Designing a nanobody against ferrous iron transport protein A

The target is bacterial ferrous iron transport protein A: MDRISIIDLKKGEQAVIVSHHGGRVFERRMSSLGLRPNAVIKKISSQLFRGPVTVQVGNSQVALGHGMARRIYVERIGNE

The starting binder is a nanobody: QVQLQESGGGLVQPGGSLRLSCSASGSIRRIRNAGWYRQALGKQRELVANILSSGNTYYIDSVKGRFTISRDNAKNMVYLQMNSLKPEDTAVYFCNAYIKPRDPSRPDEEYWGQGTQVTVSS

The two are predicted to dock like this:
């Protein structure tokens, strides 16, 4: 499957954000954190049992609650 | 060093077409993912389309079926073919790309062009 949510991304993987599944307020919030479409992210950590997910975007690390993370869809870049 | 340069903007009638080009130059191994953003007066910059190294493309709903993003990896070019243009497409269009540098020990870096104006007159 080419498109997955950040939840399903594995620790250490890089991906490109391809869409958000949320309203205008959600999209503005994610964009202000640098989590905009076409941004490249790397998954730094996630916690068991629907815990927060931390991603690197540019020079910043952003922690997302599980509910927010599941609304961001990505495509893995792999070893390109 | 890497530069992105847009071209192809201009004034066009509603229903018309334009083709934007984005040229990447410098010490480039390849373009990974690239996209086109636009910013209309008084509005936030928004993604229009992007294209990944896989060839997969993504578009916002308002341009699906009218705009086509494509790339030429040999020439380090990214294109946006814009058909059936509407006044609401009026904006400055920016090329954005993540580029893999020639030195493989360096990380991919993000670049932006300076923008090209597209005006669809009523």
């Amino acid at each position: 499957m080419d498109r997955i949510s950040i939840i399903d991304l594995k620790k250490g993987e890089q991906a490109v954000i391809v869409s958000h599944h949320g309203g205008r307020v959600f999209e503005r919030r994610m964009s202000s954190l640098g989590l905009r479409p076409n941004a490249v992210i790397k998954k730094i950590s996630s916690q068991l049992f629907r815990g927060p997910v931390t991603v690197q975007v540019g020079n910043s690390q952003v922690a997302l609650g599980h509910g927010m993370a599941r609304r961001i869809y990505v495509e893995r870049i792999g070893n390109e | 060093q890497v530069q992105l340069q847009e071209s192809g903007g201009g004034l066009v009638q509603p229903g018309g077409s334009l083709r934007l080009s984005c040229s990447a130059s410098g010490s480039i191994r390849r373009i990974r993912n690239a996209g086109w953003y636009r910013q209309a007066l008084g509005k936030q910059r928004e993604l229009v389309a992007n294209i990944l190294s896989s060839g997969n493309t993504y578009y916002i709903d308002s341009v699906k079926g009218r705009f086509t993003i494509s790339r030429d990896n040999a020439k380090n070019m990214v294109y946006l073919q814009m058909n059936s243009l509407k006044p609401e497409d009026t904006a400055v269009y920016f090329c954005n790309a993540y580029i893999k540098p020639r030195d493989p020990s360096r990380p991919d870096e993000e670049y932006w062009g300076q923008g090209t104006q597209v005006t669809v007159s009523s």

Residues are numbered sequentially along each chain, without an antibody numbering scheme. The site includes the target's strand residues Val16, Val18, Asn38, Val40 and Glu75, and its loop residues Arg36, Pro37, Ile77 and Glu80. The nanobody meets it with its CDR loops and part of its framework. All structures and outcomes here are model predictions, untested by experiment. Each trial modifies the incumbent, the best design so far, and is compared with it.

Problem. What happens if the starting binder's Ser53 changes to Lys in CDR2, and Tyr98 to Val in CDR3?

Solution. Predicted affinity is much higher, and both substitutions are carried forward. Ser53 had no lasting contact, whereas Lys53 forms a salt bridge with the target's Glu80. Val98 gives up the tyrosine's hydrogen bond to the target's Val40 backbone and rests against Val16, Asn38 and Val40. The pose shifts, bringing the binder's Arg32 to the target's Arg76 backbone and loosening the binder's Asn33. Charge pairing and a more compact side chain may both help, but their shares are unknown.

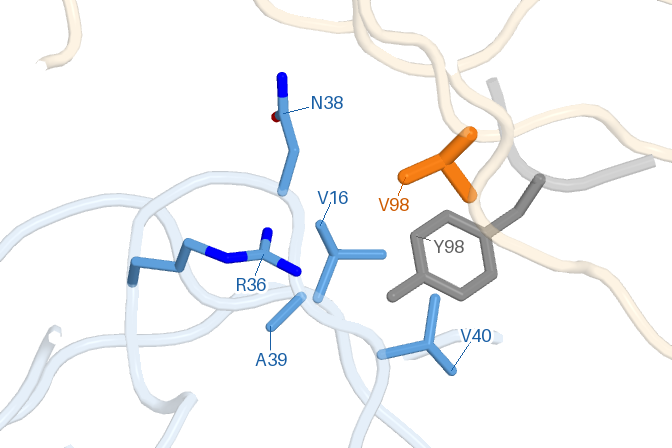
Tyr98 to Val near the target's Val16, Asn38 and Val40, with the old side chain gray, the new one orange and target residues blue. Dashes in these pictures mark polar contacts in a single prediction; some don't hold up in repeat predictions, and the text doesn't count them.

Problem. How does the binder fare with Asp108 to Asn and Glu110 to Gly, both in CDR3?

Solution. Computed binding goes down sharply. Position 108 leaves the target's Ile77, and glycine loses Glu110's salt bridge to the target's Arg36 and its contact with Asn38. The pose also moves. The missing charge pair is a plausible cause, though it is not isolated.

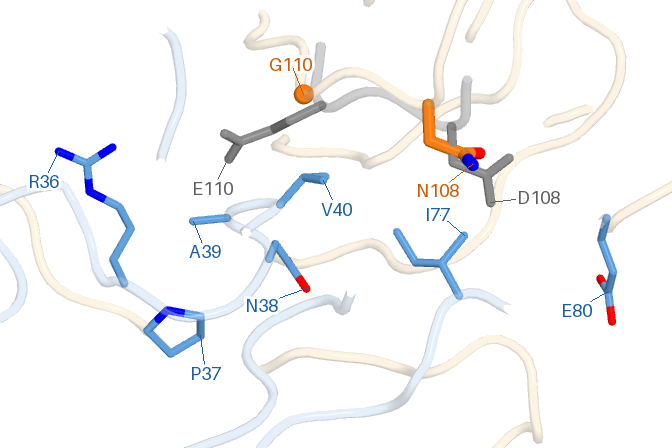
Asp108 to Asn and Glu110 to Gly near the target's Arg36, Asn38 and Ile77.

Problem. What is the effect of Arg32 to Leu in CDR1?

Solution. The variant is predicted to bind more weakly. Arg32 hydrogen-bonds to the target's Arg76 backbone, lies against Ile77 and pairs with Glu80, while leucine makes no sustained contact. This lone substitution suggests that the position needs arginine's reach and polar, charged tip.

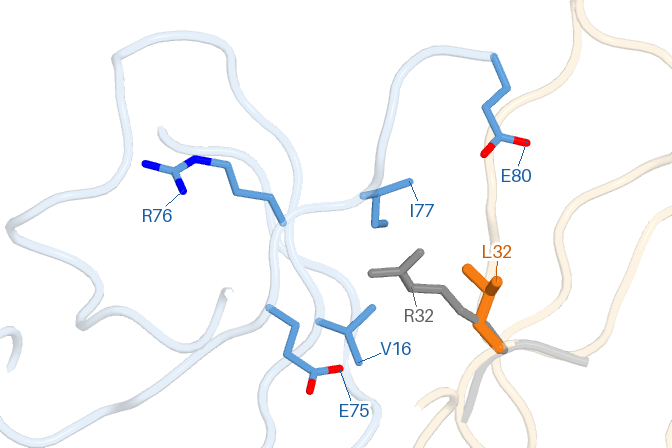
Arg32 to Leu near the target's Arg76, Ile77 and Glu80.

Problem. What follows from Arg32 to Asp together with Lys53 back to Ser?

Solution. Predicted binding is far weaker. The variant cannot be placed reliably, so its contacts are unknown. Both original side chains paired with the target's Glu80, and removing their positive charges while adding a negative one probably suits this acidic patch poorly.

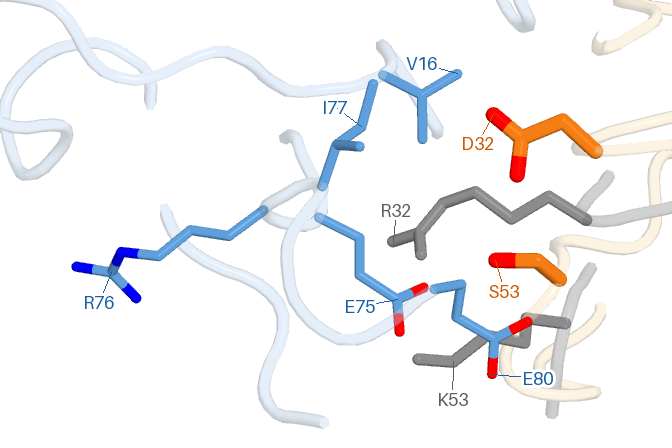
Arg32 to Asp and Lys53 to Ser near the target's Glu75 and Glu80.

Problem. What do Asp108 to Ile and Glu109 to Thr do in CDR3?

Solution. Predicted affinity is higher, and this variant becomes the incumbent. Ile108 sits against the target's Ile77 as aspartate did, while position 109 still only grazes Val40. The binder's Gln44 gains contact with the target's helical Arg28, and Arg32 leaves Ile77. A nonpolar partner may suit Ile77, and shedding negative charge near Glu80 may help, but neither substitution is tested alone.

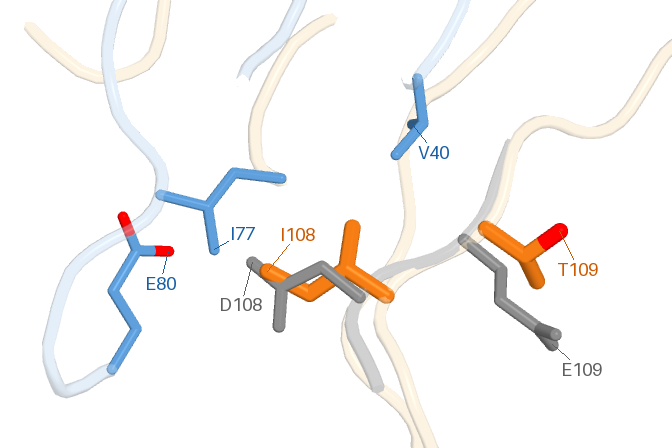
Asp108 to Ile and Glu109 to Thr near the target's Val40, Ile77 and Glu80.

Problem. Where do Ile108 to Leu and Glu110 to Arg lead?

Solution. The pair is predicted to be very damaging, and no dependable binding arrangement emerges. Leucine keeps the nonpolar character that faced the target's Ile77, but arginine puts a positive charge where glutamate paired with the target's Arg36. Repulsion is the likelier explanation.

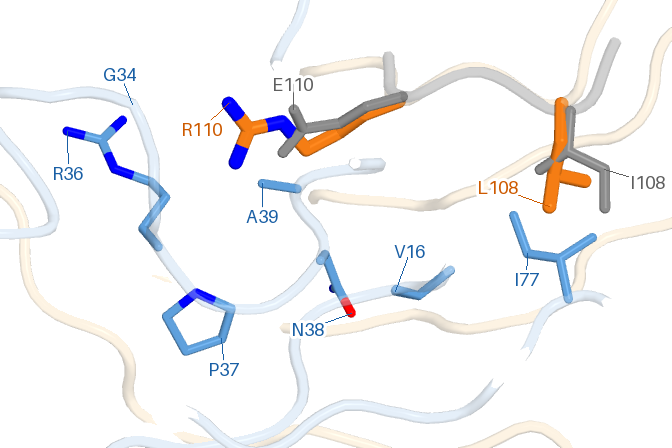
Ile108 to Leu and Glu110 to Arg near the target's Arg36, Asn38 and Ile77.

Problem. What comes of Asn33 to Tyr in CDR1 with Leu52 to Trp in CDR2?

Solution. Computed binding goes down steeply. Asn33 only brushed the target, whereas Tyr33 meets its Val16 and hydrogen-bonds to Glu75. Trp52 keeps leucine's contact with Val18. However, the binder's Arg32 loses its links to Glu75 and the Arg76 backbone, and Gln44 leaves Arg28. The large rings may displace more valuable contacts than they add.

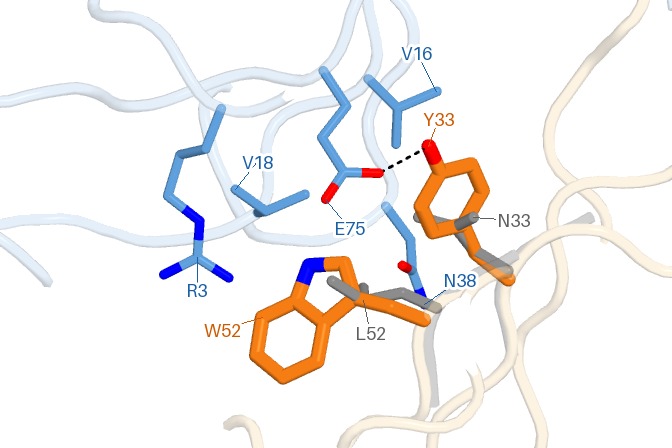
Asn33 to Tyr and Leu52 to Trp near the target's Val16, Val18 and Glu75.

Problem. How does Leu52 to Val work out alongside Asn96 to Phe in CDR3?

Solution. The variant is predicted to bind far more weakly, and its position on the target is uncertain. Valine has less reach toward the target's Val18, and phenylalanine's side chain cannot reproduce Asn96's hydrogen bond to the target's Asn38. Either could contribute.

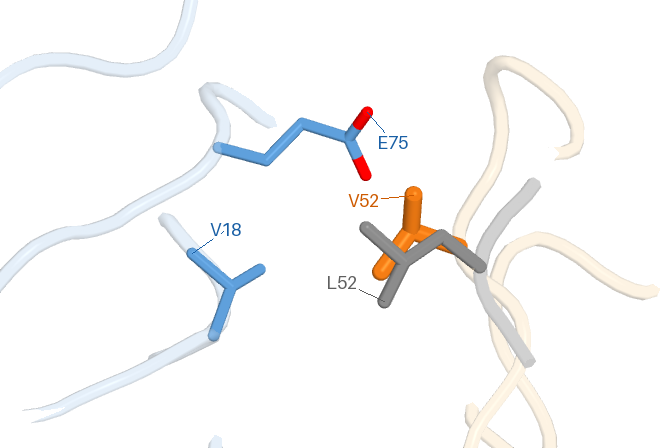
Leu52 to Val near the target's Val18 and Glu75.

Problem. What happens with Val98 to Phe and Glu110 to Tyr?

Solution. Predicted affinity is much lower, with no trustworthy model of the complex. Phenylalanine adds bulk where valine fitted against the target's Val16, Asn38 and Val40, and tyrosine removes the charge that paired with Arg36. Crowding and a lost salt bridge are both reasonable suspects.

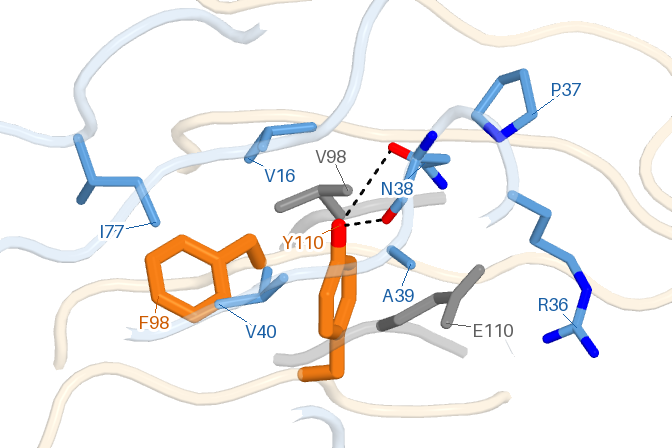
Val98 to Phe and Glu110 to Tyr near the target's Val16, Arg36, Asn38 and Val40.

Problem. What does Asn96 to Thr do by itself?

Solution. Predicted binding is weaker. The hydrogen bond to the target's Asn38 gives way to a glancing contact. Threonine is polar too, but its hydroxyl apparently lacks the reach or geometry of asparagine's amide.

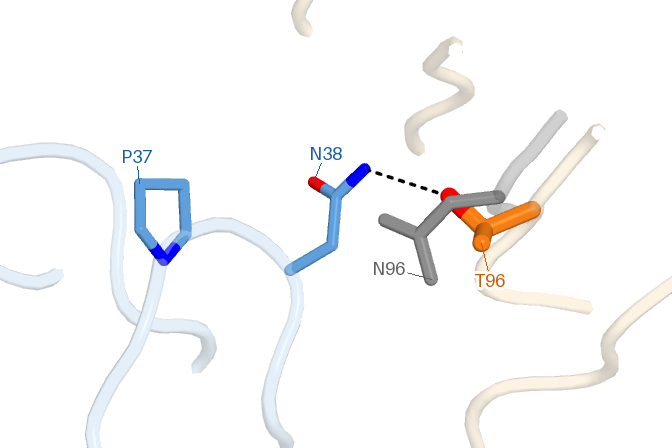
Asn96 to Thr near the target's Pro37 and Asn38.

Problem. How does CDR1 respond to Arg32 to Gly and Asn33 to Arg?

Solution. Computed binding goes down greatly, and the binder finds no convincing placement. Glycine removes the side chain that bridged the target's Glu75 and Glu80. An arginine next door seems unable to compensate, perhaps because position 33 faces the uncharged Val16, Val18 and Asn38.

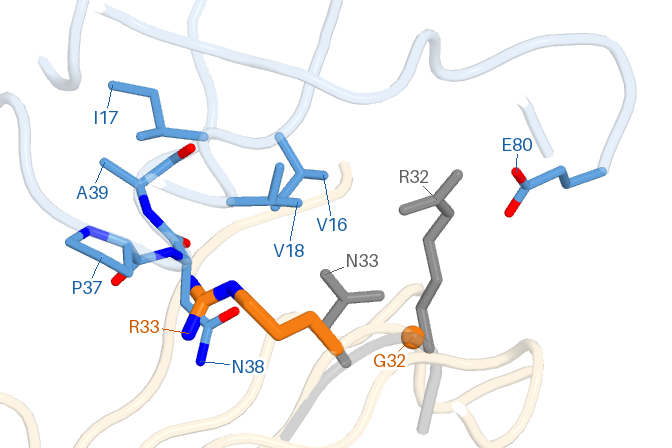
Arg32 to Gly and Asn33 to Arg, laid onto the incumbent's pose near the target's Val16, Val18, Asn38 and Glu80.

Problem. What results from Leu52 to Ile and Thr109 to Arg?

Solution. The pair is predicted to be tolerated, with little change, so the incumbent stays. Ile52 retains the target's Val18 and adds Glu75, while Arg109, like threonine, merely skims Val40. The binder's Lys100 gains a hydrogen bond to the Glu80 backbone, but Gln44 leaves Arg28. Similar size probably lets isoleucine stand in for leucine.

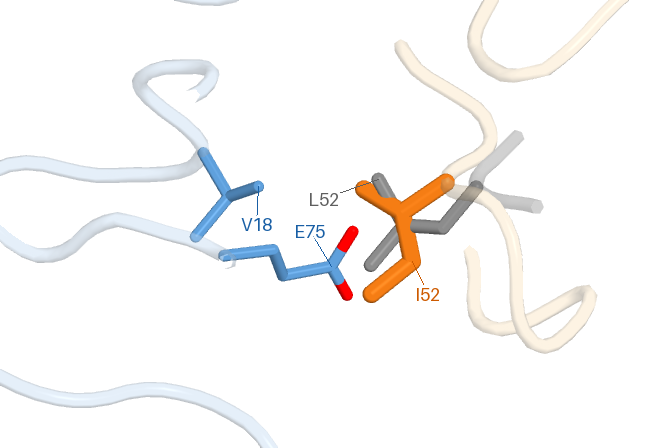
Leu52 to Ile near the target's Val18 and Glu75.

Problem. What about Gly35 to Pro in CDR1 with Leu52 to Glu?

Solution. Predicted affinity is far lower, and the model cannot settle on a bound arrangement. Proline may distort the backbone where glycine lightly touched the target's Asn38. Glutamate would put a negative charge against the nonpolar Val18 and near the acidic Glu75.

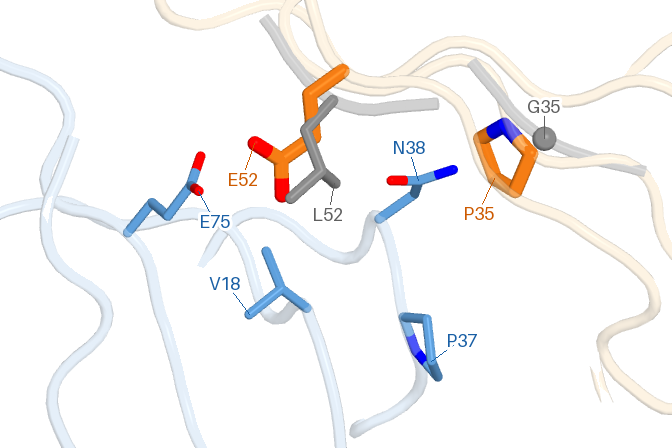
Gly35 to Pro and Leu52 to Glu, laid onto the incumbent's pose near the target's Val18, Asn38 and Glu75.

Problem. How does Gly35 to Asn combine with Leu52 to Ile?

Solution. The combination is predicted to be strongly damaging. Asn35 contacts the target's Asn38 and hydrogen-bonds to the Pro37 backbone, and Ile52 again meets Val18 and Glu75. Although other hydrogen bonds appear, the binder's Asn50 loses its bond to Asn38, Tyr37 leaves Arg36 and Gln44 leaves Arg28. Since Ile52 was tolerated earlier, suspicion falls on Asn35, which may crowd a space that glycine leaves open.

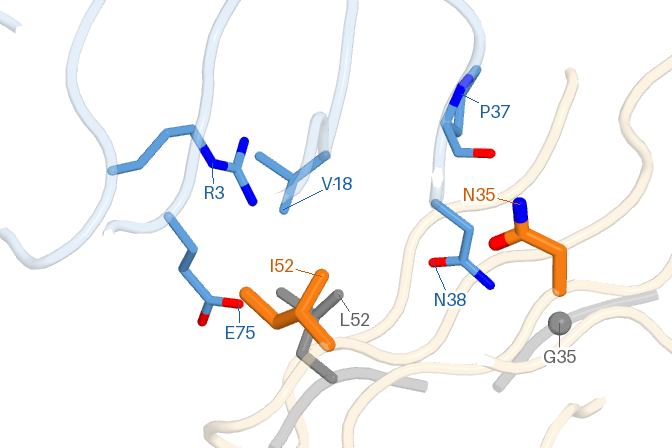
Gly35 to Asn and Leu52 to Ile near the target's Val18, Pro37, Asn38 and Glu75.

Problem. What is the effect of Asn33 to Val and Ala34 to Leu in CDR1?

Solution. Predicted binding is much weaker, and the complex is too uncertain to interpret. Both original residues lay only lightly against the target around Asn38, so their contacts do not explain the result. The substitutions might disturb the nanobody's own shape.

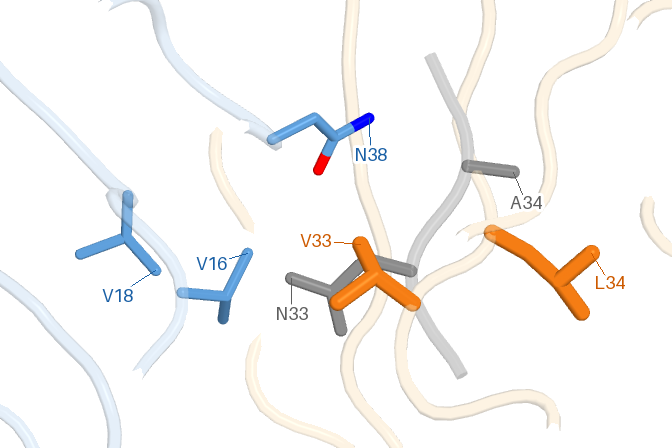
Asn33 to Val and Ala34 to Leu near the target's Val16, Val18 and Asn38.

Problem. What does Glu110 to Asp do on its own?

Solution. The variant is predicted to bind more tightly and becomes the incumbent. Aspartate keeps the salt bridge to the target's Arg36 and the contact with Asn38. The binder's Lys100 gains a hydrogen bond to the Glu80 backbone, while Val98 leaves Val40. The shorter acid may seat CDR3 better, though the contacts alone do not establish why.

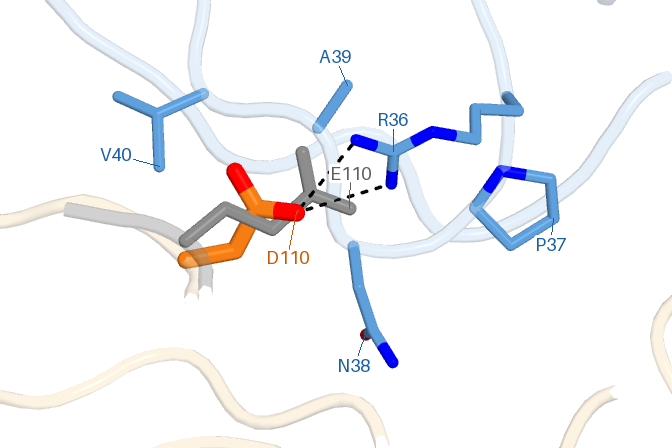
Glu110 to Asp near the target's Arg36 and Asn38.

The best design overall carries Ser53 to Lys, Tyr98 to Val, Asp108 to Ile, Glu109 to Thr and Glu110 to Asp. Its interface is modelled with confidence, and its predicted affinity is much higher than at the start.

Its sequence is: QVQLQESGGGLVQPGGSLRLSCSASGSIRRIRNAGWYRQALGKQRELVANILKSGNTYYIDSVKGRFTISRDNAKNMVYLQMNSLKPEDTAVYFCNAVIKPRDPSRPITDYWGQGTQVTVSS

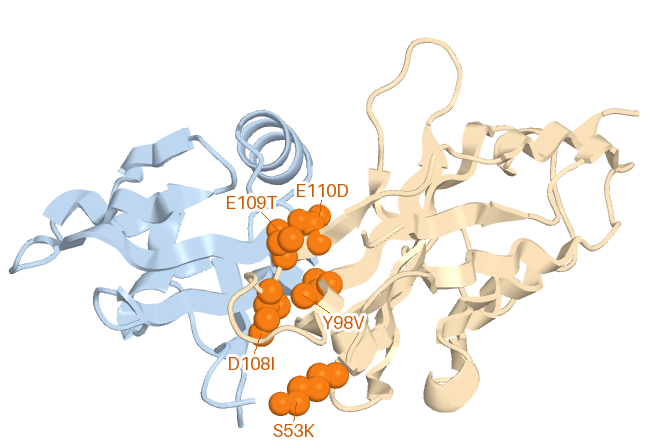
The final complex, with the target pale blue, the binder pale orange and side chains that differ from the start as orange spheres.

The predictions favor a binder that complements this target's charges: Arg32 and Lys53 facing the acidic patch of Glu75 and Glu80, and an acid at 110, preferably Asp, facing Arg36. The target's Asn38 is served by the amides of the binder's Asn50 and Asn96. Moderately sized nonpolar side chains suit the rest, with Leu or Ile at 52 against Val18, Val98 against Val16, and Ile108 against Ile77. The binder's Lys100 adds contact with Glu80, and its framework residues Tyr37, Gln44, Leu47 and Trp112 cover the target's Arg28, Arg36 and Pro37.

The predictions argue against replacing Arg32 or Asn96 and, from paired substitutions only, against losing the acid at 110, replacing Gly35 or adding bulk at 33, 34, 52 and 98. New contacts are of little use here when they come at the expense of the established ones.